# Antibody Fv replacements against a Chitinophagaceae plasmid stabilization system protein

Target, a plasmid stabilization system protein from Chitinophagaceae: MPYKLVYFDEVKQDIKEAKEWYRLQLKGLEKRFAQDIKTTILRLKERPTVHAIRYKNVRIAHPDIFPYAIHFYIDESSQTIVITAITHNSRNPIFSQKRT

Starting Fv, numbered sequentially along each chain: VH: QVQLVQSGAEVKKPGSSVKVSCKASGYTFKLYAIHWVRQAPGQGLEWIGWIFADINMTEYNEKFKGKATITADESTNTAYMELSSLRSEDTAVYYCARREGGRGLAYWGQGTLVTVSS VL: DIQMTQSPSTLSASVGDRVTITCRSSQSLLDDDGENFLEWYQQKPGKAPKLLIYKASNLASGVPARFSGSGSGTEFTLTISSLQPDDFATYYCFQDFGLKFTFGQGTKVEVK

A model of the two together, with the target as the first chain:
């Protein structure tokens, strides 16, 4: 009965851009970022419904260290958690996608 | 323009403490680490530590753990370094600096002379 | 911690000389992507250090072409091809591999 994980293609780019930003600031910090994200995803996978719905059917989980939001929804029919975005809480222009 | 402006020179007695400030302008303060570097008279440069306000994280040269405490105030865009239990060996110029992306420490404060004498 | 050792400690030279300064690290500064995390800084008395070279061989903005950096892994060199009056200063190597950093002890380039 464990949930499967699926990611929007855009999430791969979200992670890549965040890692590159932190690597450019301090070499090795990108690894700490990646671990914080991984730990948070594993935690939300175990108990996804403890995170309240914030908009539409999307819930938000926050990593422990890095000021990011992990956006996800639950597809109960397929037992799947769908990660839709990983965004910086303050909307850094470097991480902007489609907005100006 | 990126600018780092440090507080003025200090003269202190052994056993006291000092807090040096570094006010940043011209960029989004919390998104870049601030480094602290010292130079004793006639000596070389020593890296002390950094603070990255966005992630509330610090790192120190082991030599300065217990001696230096680095903090930041995002509301005033100011980094601080406090030196405790001052000794004559702590007499130095103290610099703050910021990296230019993946290029290195391109932006430096003017330095703060801390003199510890009896 | 990564130790950084420069040689020589002091170098006497004349305008027009080719100057070479060596820096050795106790561990490799070469990462998995083939980049060397080594920088060179120039400092004149009473002034803050100035960045010259990053990632071992890249010239920082506004730095004259007579400066060059080379080397990889544990051994690095700063070269000034034709020394100018403005180049009499102290030079430091600096490693930024990982989250803890180290300066070399410095090399003073002075008038012969």

All structures and effects described here came from computational prediction, and binding was never measured.

## VH Y32D, A33G and F52G

The first candidate combined VH Y32D and A33G in CDR-H1 with F52G in CDR-H2, and gave a large predicted loss. In the parent sequence, VH Y32 lay against target W21 and Q25, A33 grazed target L26, and F52 covered target Y22, Q25 and L29. The candidate could not be placed reliably. Removing both aromatic rings probably stripped away important packing.

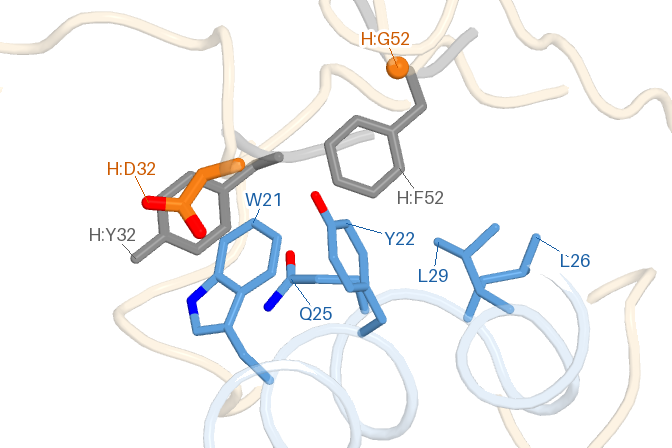
VH F52G and Y32D near target W21, Y22, Q25, L26 and L29, with old side chains gray, new ones orange and target residues blue. These views use one predicted model apiece and draw its polar contacts as dashes; only those that persist from model to model count as bonds in the text.

## VH D54Y and VL G98S

A large predicted loss followed VH D54Y in CDR-H2 with VL G98S in CDR-L3. VH D54 had hydrogen-bonded to target Y22 and H88 beside P67, while VL G98 only brushed target K27. No dependable pose emerged. A bulky ring may have fitted poorly in the carboxylate's polar site, although the serine could also have contributed.

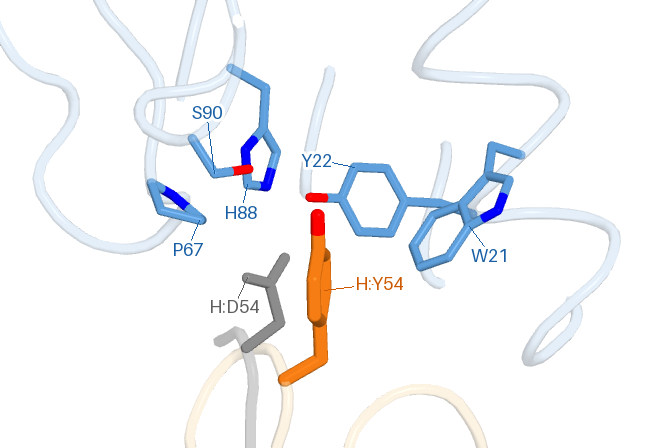
VH D54Y with target W21, Y22, P67, H88 and S90.

## VH F52G and VL D31Q

Pairing VH F52G with VL D31Q in CDR-L1 produced a large predicted loss. VL D31 had formed a salt bridge with target K27, which neutral glutamine cannot do, and glycine removed the VH ring from target Y22 and L29. The pose was uncertain, and either replacement could have been responsible.

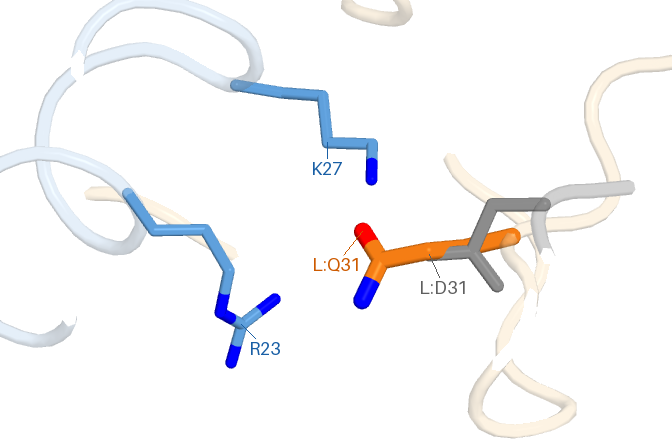
VL D31Q near target R23 and K27, with the candidate overlaid on the parent's pose.

## VH F52L

On its own, VH F52L led to a predicted loss. Leucine kept the position hydrophobic, yet the model found no reliable pose. This suggested that the surface formed by target Y22, Q25 and L29 needed the broad, flat face of a ring.

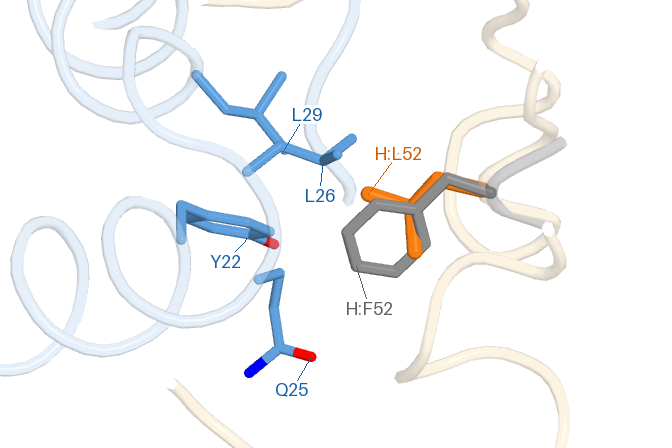
VH F52L with target Y22, Q25, L26 and L29.

## VL D33K

The CDR-L1 replacement VL D33K left the prediction essentially unchanged. The aspartate had no stable target contact. Lysine formed a salt bridge with target E20 but approached the like-charged target R23, and the bridge from VL D31 to target K27 disappeared. These effects may have cancelled, and the parent sequence was kept.

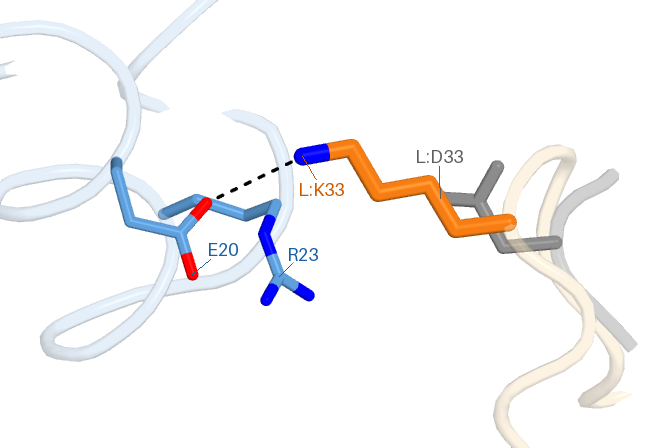
VL D33K with target E20 and R23.

## VH D54S, VH G101R and VL L99N

VH D54S, VH G101R in CDR-H3 and VL L99N in CDR-L3 together caused a large predicted loss. Serine shortened the hydrogen-bonding partner of target Y22 and H88, arginine added bulk and charge near target L24, and asparagine replaced a leucine resting on target L26 and R32. Each was a plausible mismatch, but no trustworthy pose was available to distinguish them.

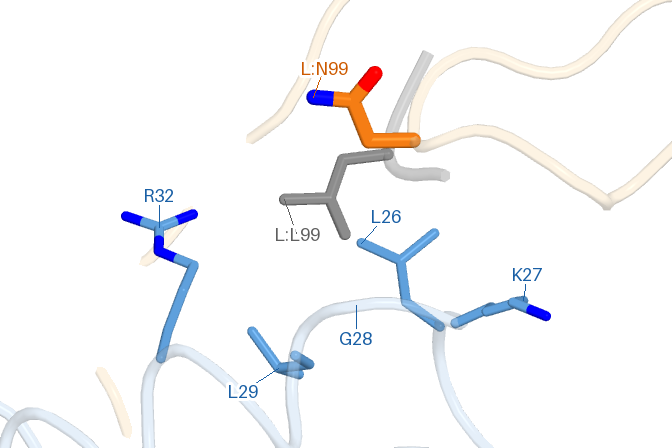
VL L99N with target L26, K27, G28, L29 and R32.

## VH K30Y and M57W

For VH K30Y in CDR-H1 with M57W in CDR-H2, the result was a large predicted loss. VH K30 had donated a hydrogen bond to target S90, and M57 had lain along target L29 and R32. Rigid rings may have been harder to accommodate than these flexible side chains, though the complex was too uncertain to show this.

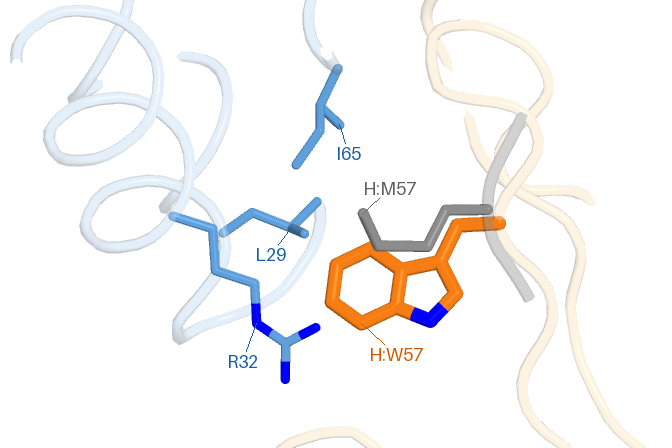
VH M57W with target L29, R32 and I65.

## VH Y32T, VH I55S and VL F101Y

Combining VH Y32T, VH I55S in CDR-H2 and VL F101Y in CDR-L3 made little predicted difference. VH T32 gave up the tyrosine's contacts with target W21 and Q25. VH S55 kept target F66 and exchanged L29 for I65, while VL Y101 still met target L26. New contacts elsewhere, including a salt bridge from VH E59 to target R32, may have compensated. The parent sequence was retained.

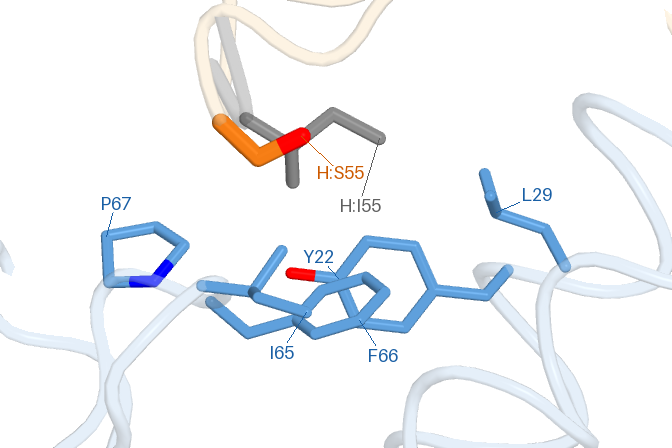
VH I55S with target Y22, L29, I65, F66 and P67.

## VH L31H and D54E

VH L31H in CDR-H1 with VH D54E yielded a predicted gain and became the parent sequence. Like the leucine, VH H31 only skimmed target W21, Q25 and H88. VH E54 preserved the hydrogen bonds to target Y22 and H88 and the contact with P67, and also packed against H88. VH K30 lost its bond to target S90. The longer carboxylate may have reached its site more comfortably, but neither replacement was tested alone.

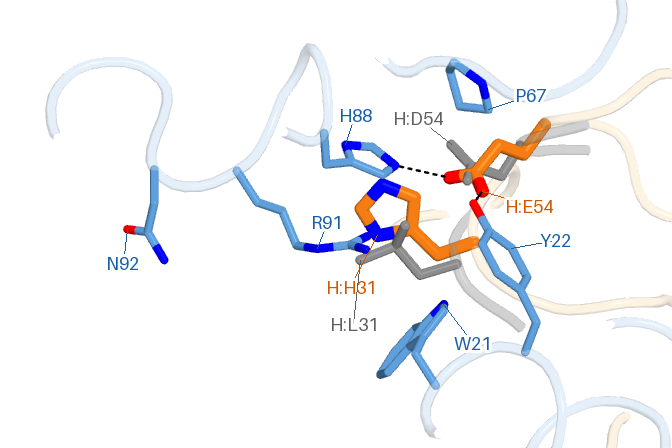
VH D54E and L31H with target W21, Y22, P67, H88, R91 and N92.

## VL G98D

A predicted gain came from VL G98D alone, and it was carried forward. The aspartate touched target K27 and G28 only lightly, much as glycine had touched K27. However, backbone hydrogen bonds appeared between VL L99 and target K27 and between VH G102 and target L24, while VH R99 lost its bond to the target Q25 backbone. The benefit therefore seemed indirect, perhaps from better seating of both CDR3 loops.

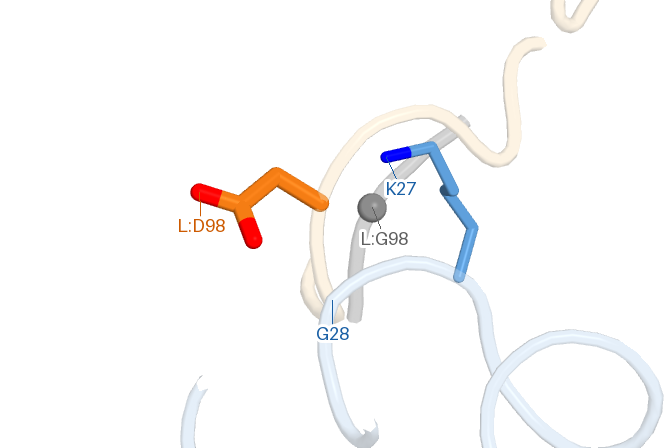
VL G98D with target K27 and G28.

## VH G101A, VL F37N and VL L99F

VH G101A, VL F37N in CDR-L1 and VL L99F brought a predicted gain, and all three entered the parent sequence. The VH A101 methyl group turned a glancing contact with target L24 into packing, while VL N37 largely withdrew from target K27. VL F99 covered target L26, G28, L29 and R32, as leucine had by then, but without the backbone bond to K27.

Salt bridges formed from VL D32 to target K31 and from VL D33 to target K27. Some VH packing was lost, including that of F52 on target Q25. Better charge pairing may have outweighed this, but the gain could not be assigned to one replacement.

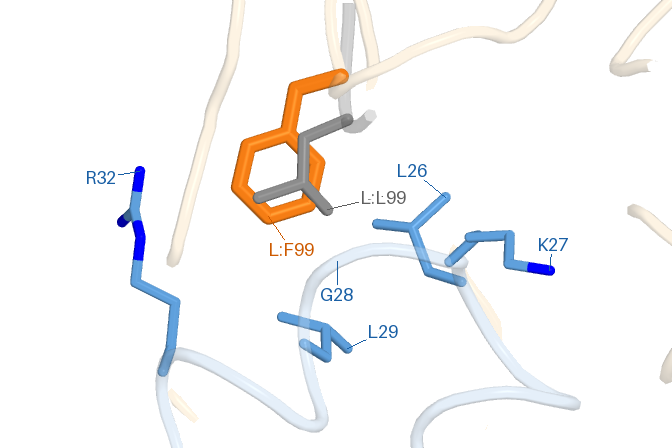
VL L99F with target L26, K27, G28, L29 and R32.

## VH Y32M, A101L and G102D

The candidate carrying VH Y32M with A101L and G102D in CDR-H3 showed a large predicted loss. VH M32 retained contact with target Q25, but L101 engaged target L24 less closely than alanine had. VH D102 pressed against L24 without the glycine's backbone hydrogen bond. This suggested that small residues best allowed the loop to approach the target.

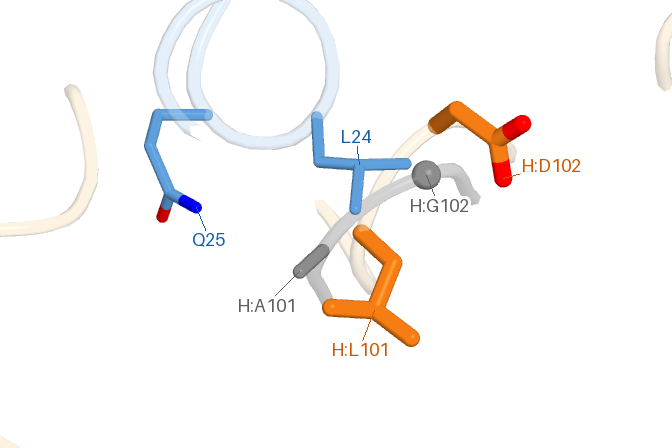
VH G102D and A101L with target L24 and Q25.

## VH R99F

VH R99F in CDR-H3 was enough to cause a large predicted loss. Arginine had made only marginal contact with target L24 and Q25, whereas phenylalanine packed against target L26. However, VH G102 lost its backbone bond to target L24. The arginine may have supported a loop shape that mattered more than added hydrophobic contact.

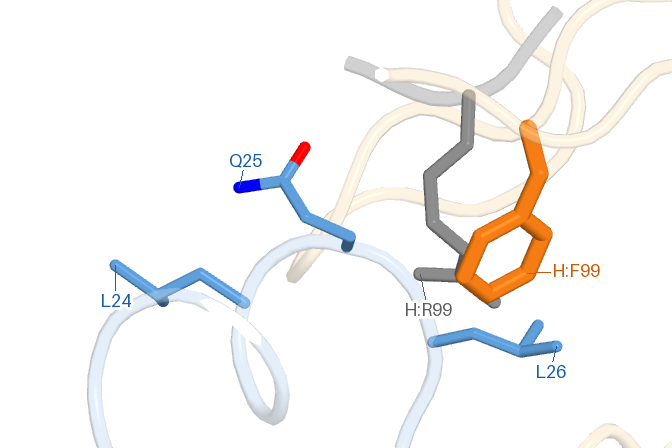
VH R99F with target L24, Q25 and L26.

## VL D33K

In the current parent sequence, VL D33K gave a predicted loss. The aspartate now formed salt bridges with target R23 and K27, despite lying near target E30. Lysine merely rested against R23, and a new bridge from VL D31 to that arginine apparently did not compensate. The same reversal had been neutral earlier, probably because VL D33 then had no partner to lose.

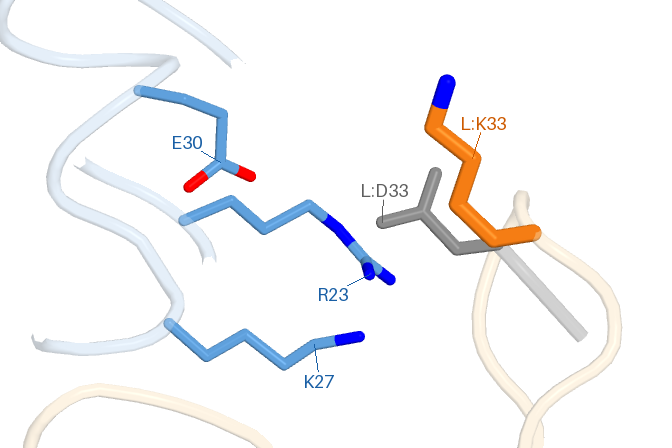
VL D33K with target R23, K27 and E30.

## VL F99Y

With VL F99Y, the model returned a large predicted loss. Phenylalanine had spanned target L26, G28, L29 and R32, but tyrosine retained only R32. The salt bridges from VL D32 and D33 to target K31 and K27 also broke, although VH E59 gained one with target R32. The added hydroxyl probably suited this mostly nonpolar patch poorly and displaced the ring.

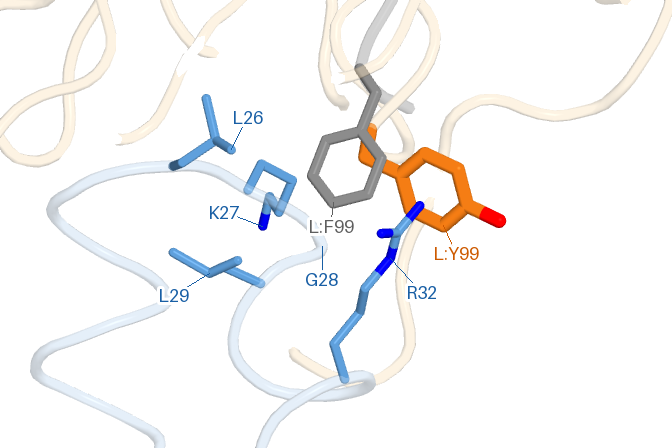
VL F99Y with target L26, K27, G28, L29 and R32.

## VL F101P

The replacement VL F101P resulted in a predicted loss. Phenylalanine had packed against target L26, whereas proline made no lasting contact, though VH A33 moved onto that leucine. Tyrosine had preserved the contact earlier, so the missing ring was a likely cause, possibly along with proline's backbone constraint.

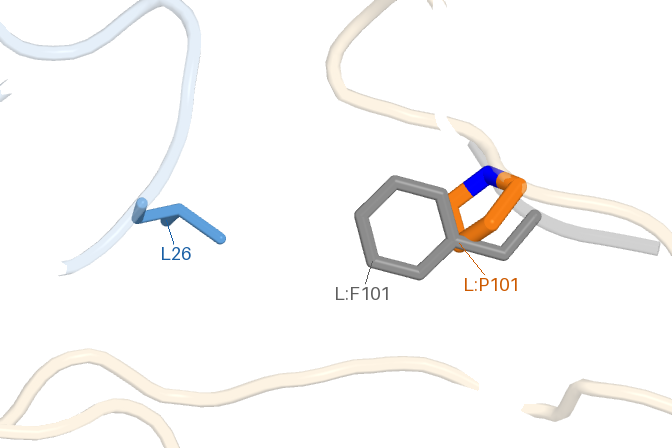
VL F101P with target L26.

## VH I55L, VL D31G and VL F99Y

Together, VH I55L, VL D31G and VL F99Y incurred a large predicted loss. VH L55 kept target F66 but shifted from I65 to L29, and VH E54 lost its hydrogen bond to target Y22. VL Y99 again held only target R32, and VL positions 31 to 33 lost their bridges to target K27 and K31. Because VL F99Y alone had been very costly, the effects of the other replacements remained unclear.

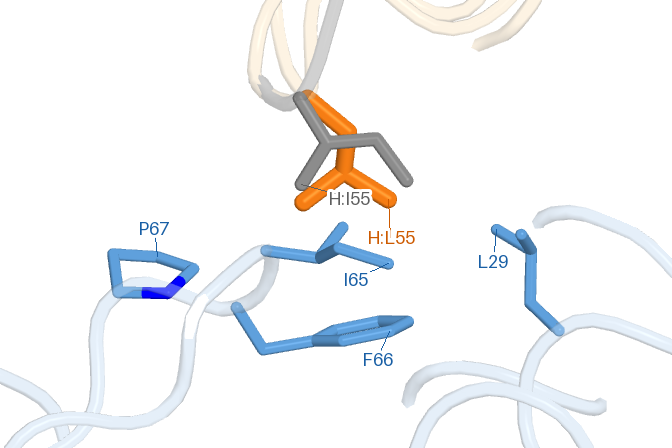
VH I55L with target L29, I65, F66 and P67.

## VL D33K and D96N

A predicted loss accompanied VL D33K with D96N in CDR-L3. VL K33 again gave up the bridges to target R23 and K27, and VL D32 lost its bridge to target K31. VL N96 just reached target K27, where aspartate had made no stable contact. The outcome resembled that of VL D33K alone in this parent sequence, suggesting that the charge reversal dominated.

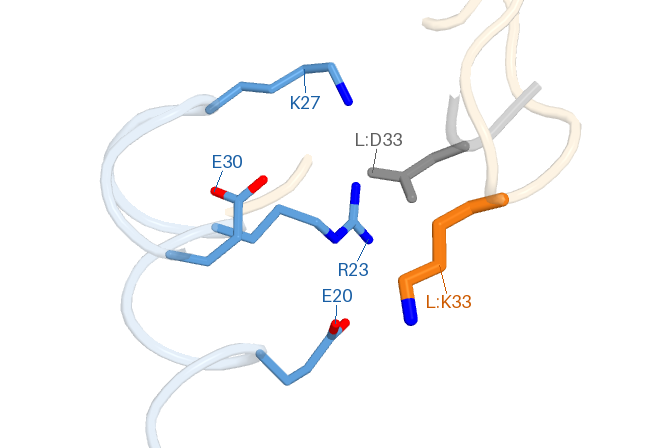
VL D33K with target E20, R23, K27 and E30.

## Final design and target preferences

The best design carried VH L31H, D54E and G101A with VL F37N, G98D and L99F. It showed a large predicted gain over the start, with a confidently modelled interface.

Final Fv: VH: QVQLVQSGAEVKKPGSSVKVSCKASGYTFKHYAIHWVRQAPGQGLEWIGWIFAEINMTEYNEKFKGKATITADESTNTAYMELSSLRSEDTAVYYCARREAGRGLAYWGQGTLVTVSS VL: DIQMTQSPSTLSASVGDRVTITCRSSQSLLDDDGENNLEWYQQKPGKAPKLLIYKASNLASGVPARFSGSGSGTEFTLTISSLQPDDFATYYCFQDFDFKFTFGQGTKVEVK

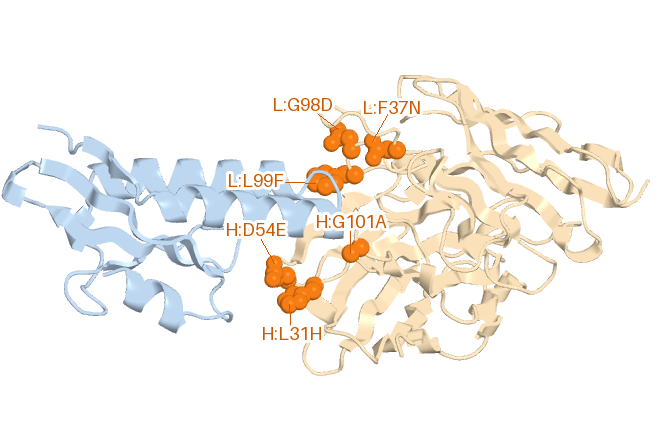
The final complex, with the target pale blue, the Fv pale orange and side chains that differ from the start as orange spheres.

The predictions favored aromatic packing around the target segment from Y22 to R32. VH F52 covered target Y22 and L29, VH W50 and VL F101 met target L26, and VL F99 spanned target L26, G28, L29 and R32. Polar and charged sites favored carboxylates: VH E54 for target Y22 and H88, and VL D31, D32, D33 and E35 for the basic target residues R23, K27 and K31. Small side chains at VH 101 and 102 appeared to suit target L24, while VH R99 and VL D98 seemed to help indirectly.

The predictions disfavored removing the ring at VH 52 or VL 101, adding a hydroxyl to VL F99, placing phenylalanine at VH 99, and reversing the charge of VL D33 once it was paired. Bulk at the CDR-H3 tip and loss of the VH 54 carboxylate also looked unfavorable, although both were tested only in combinations.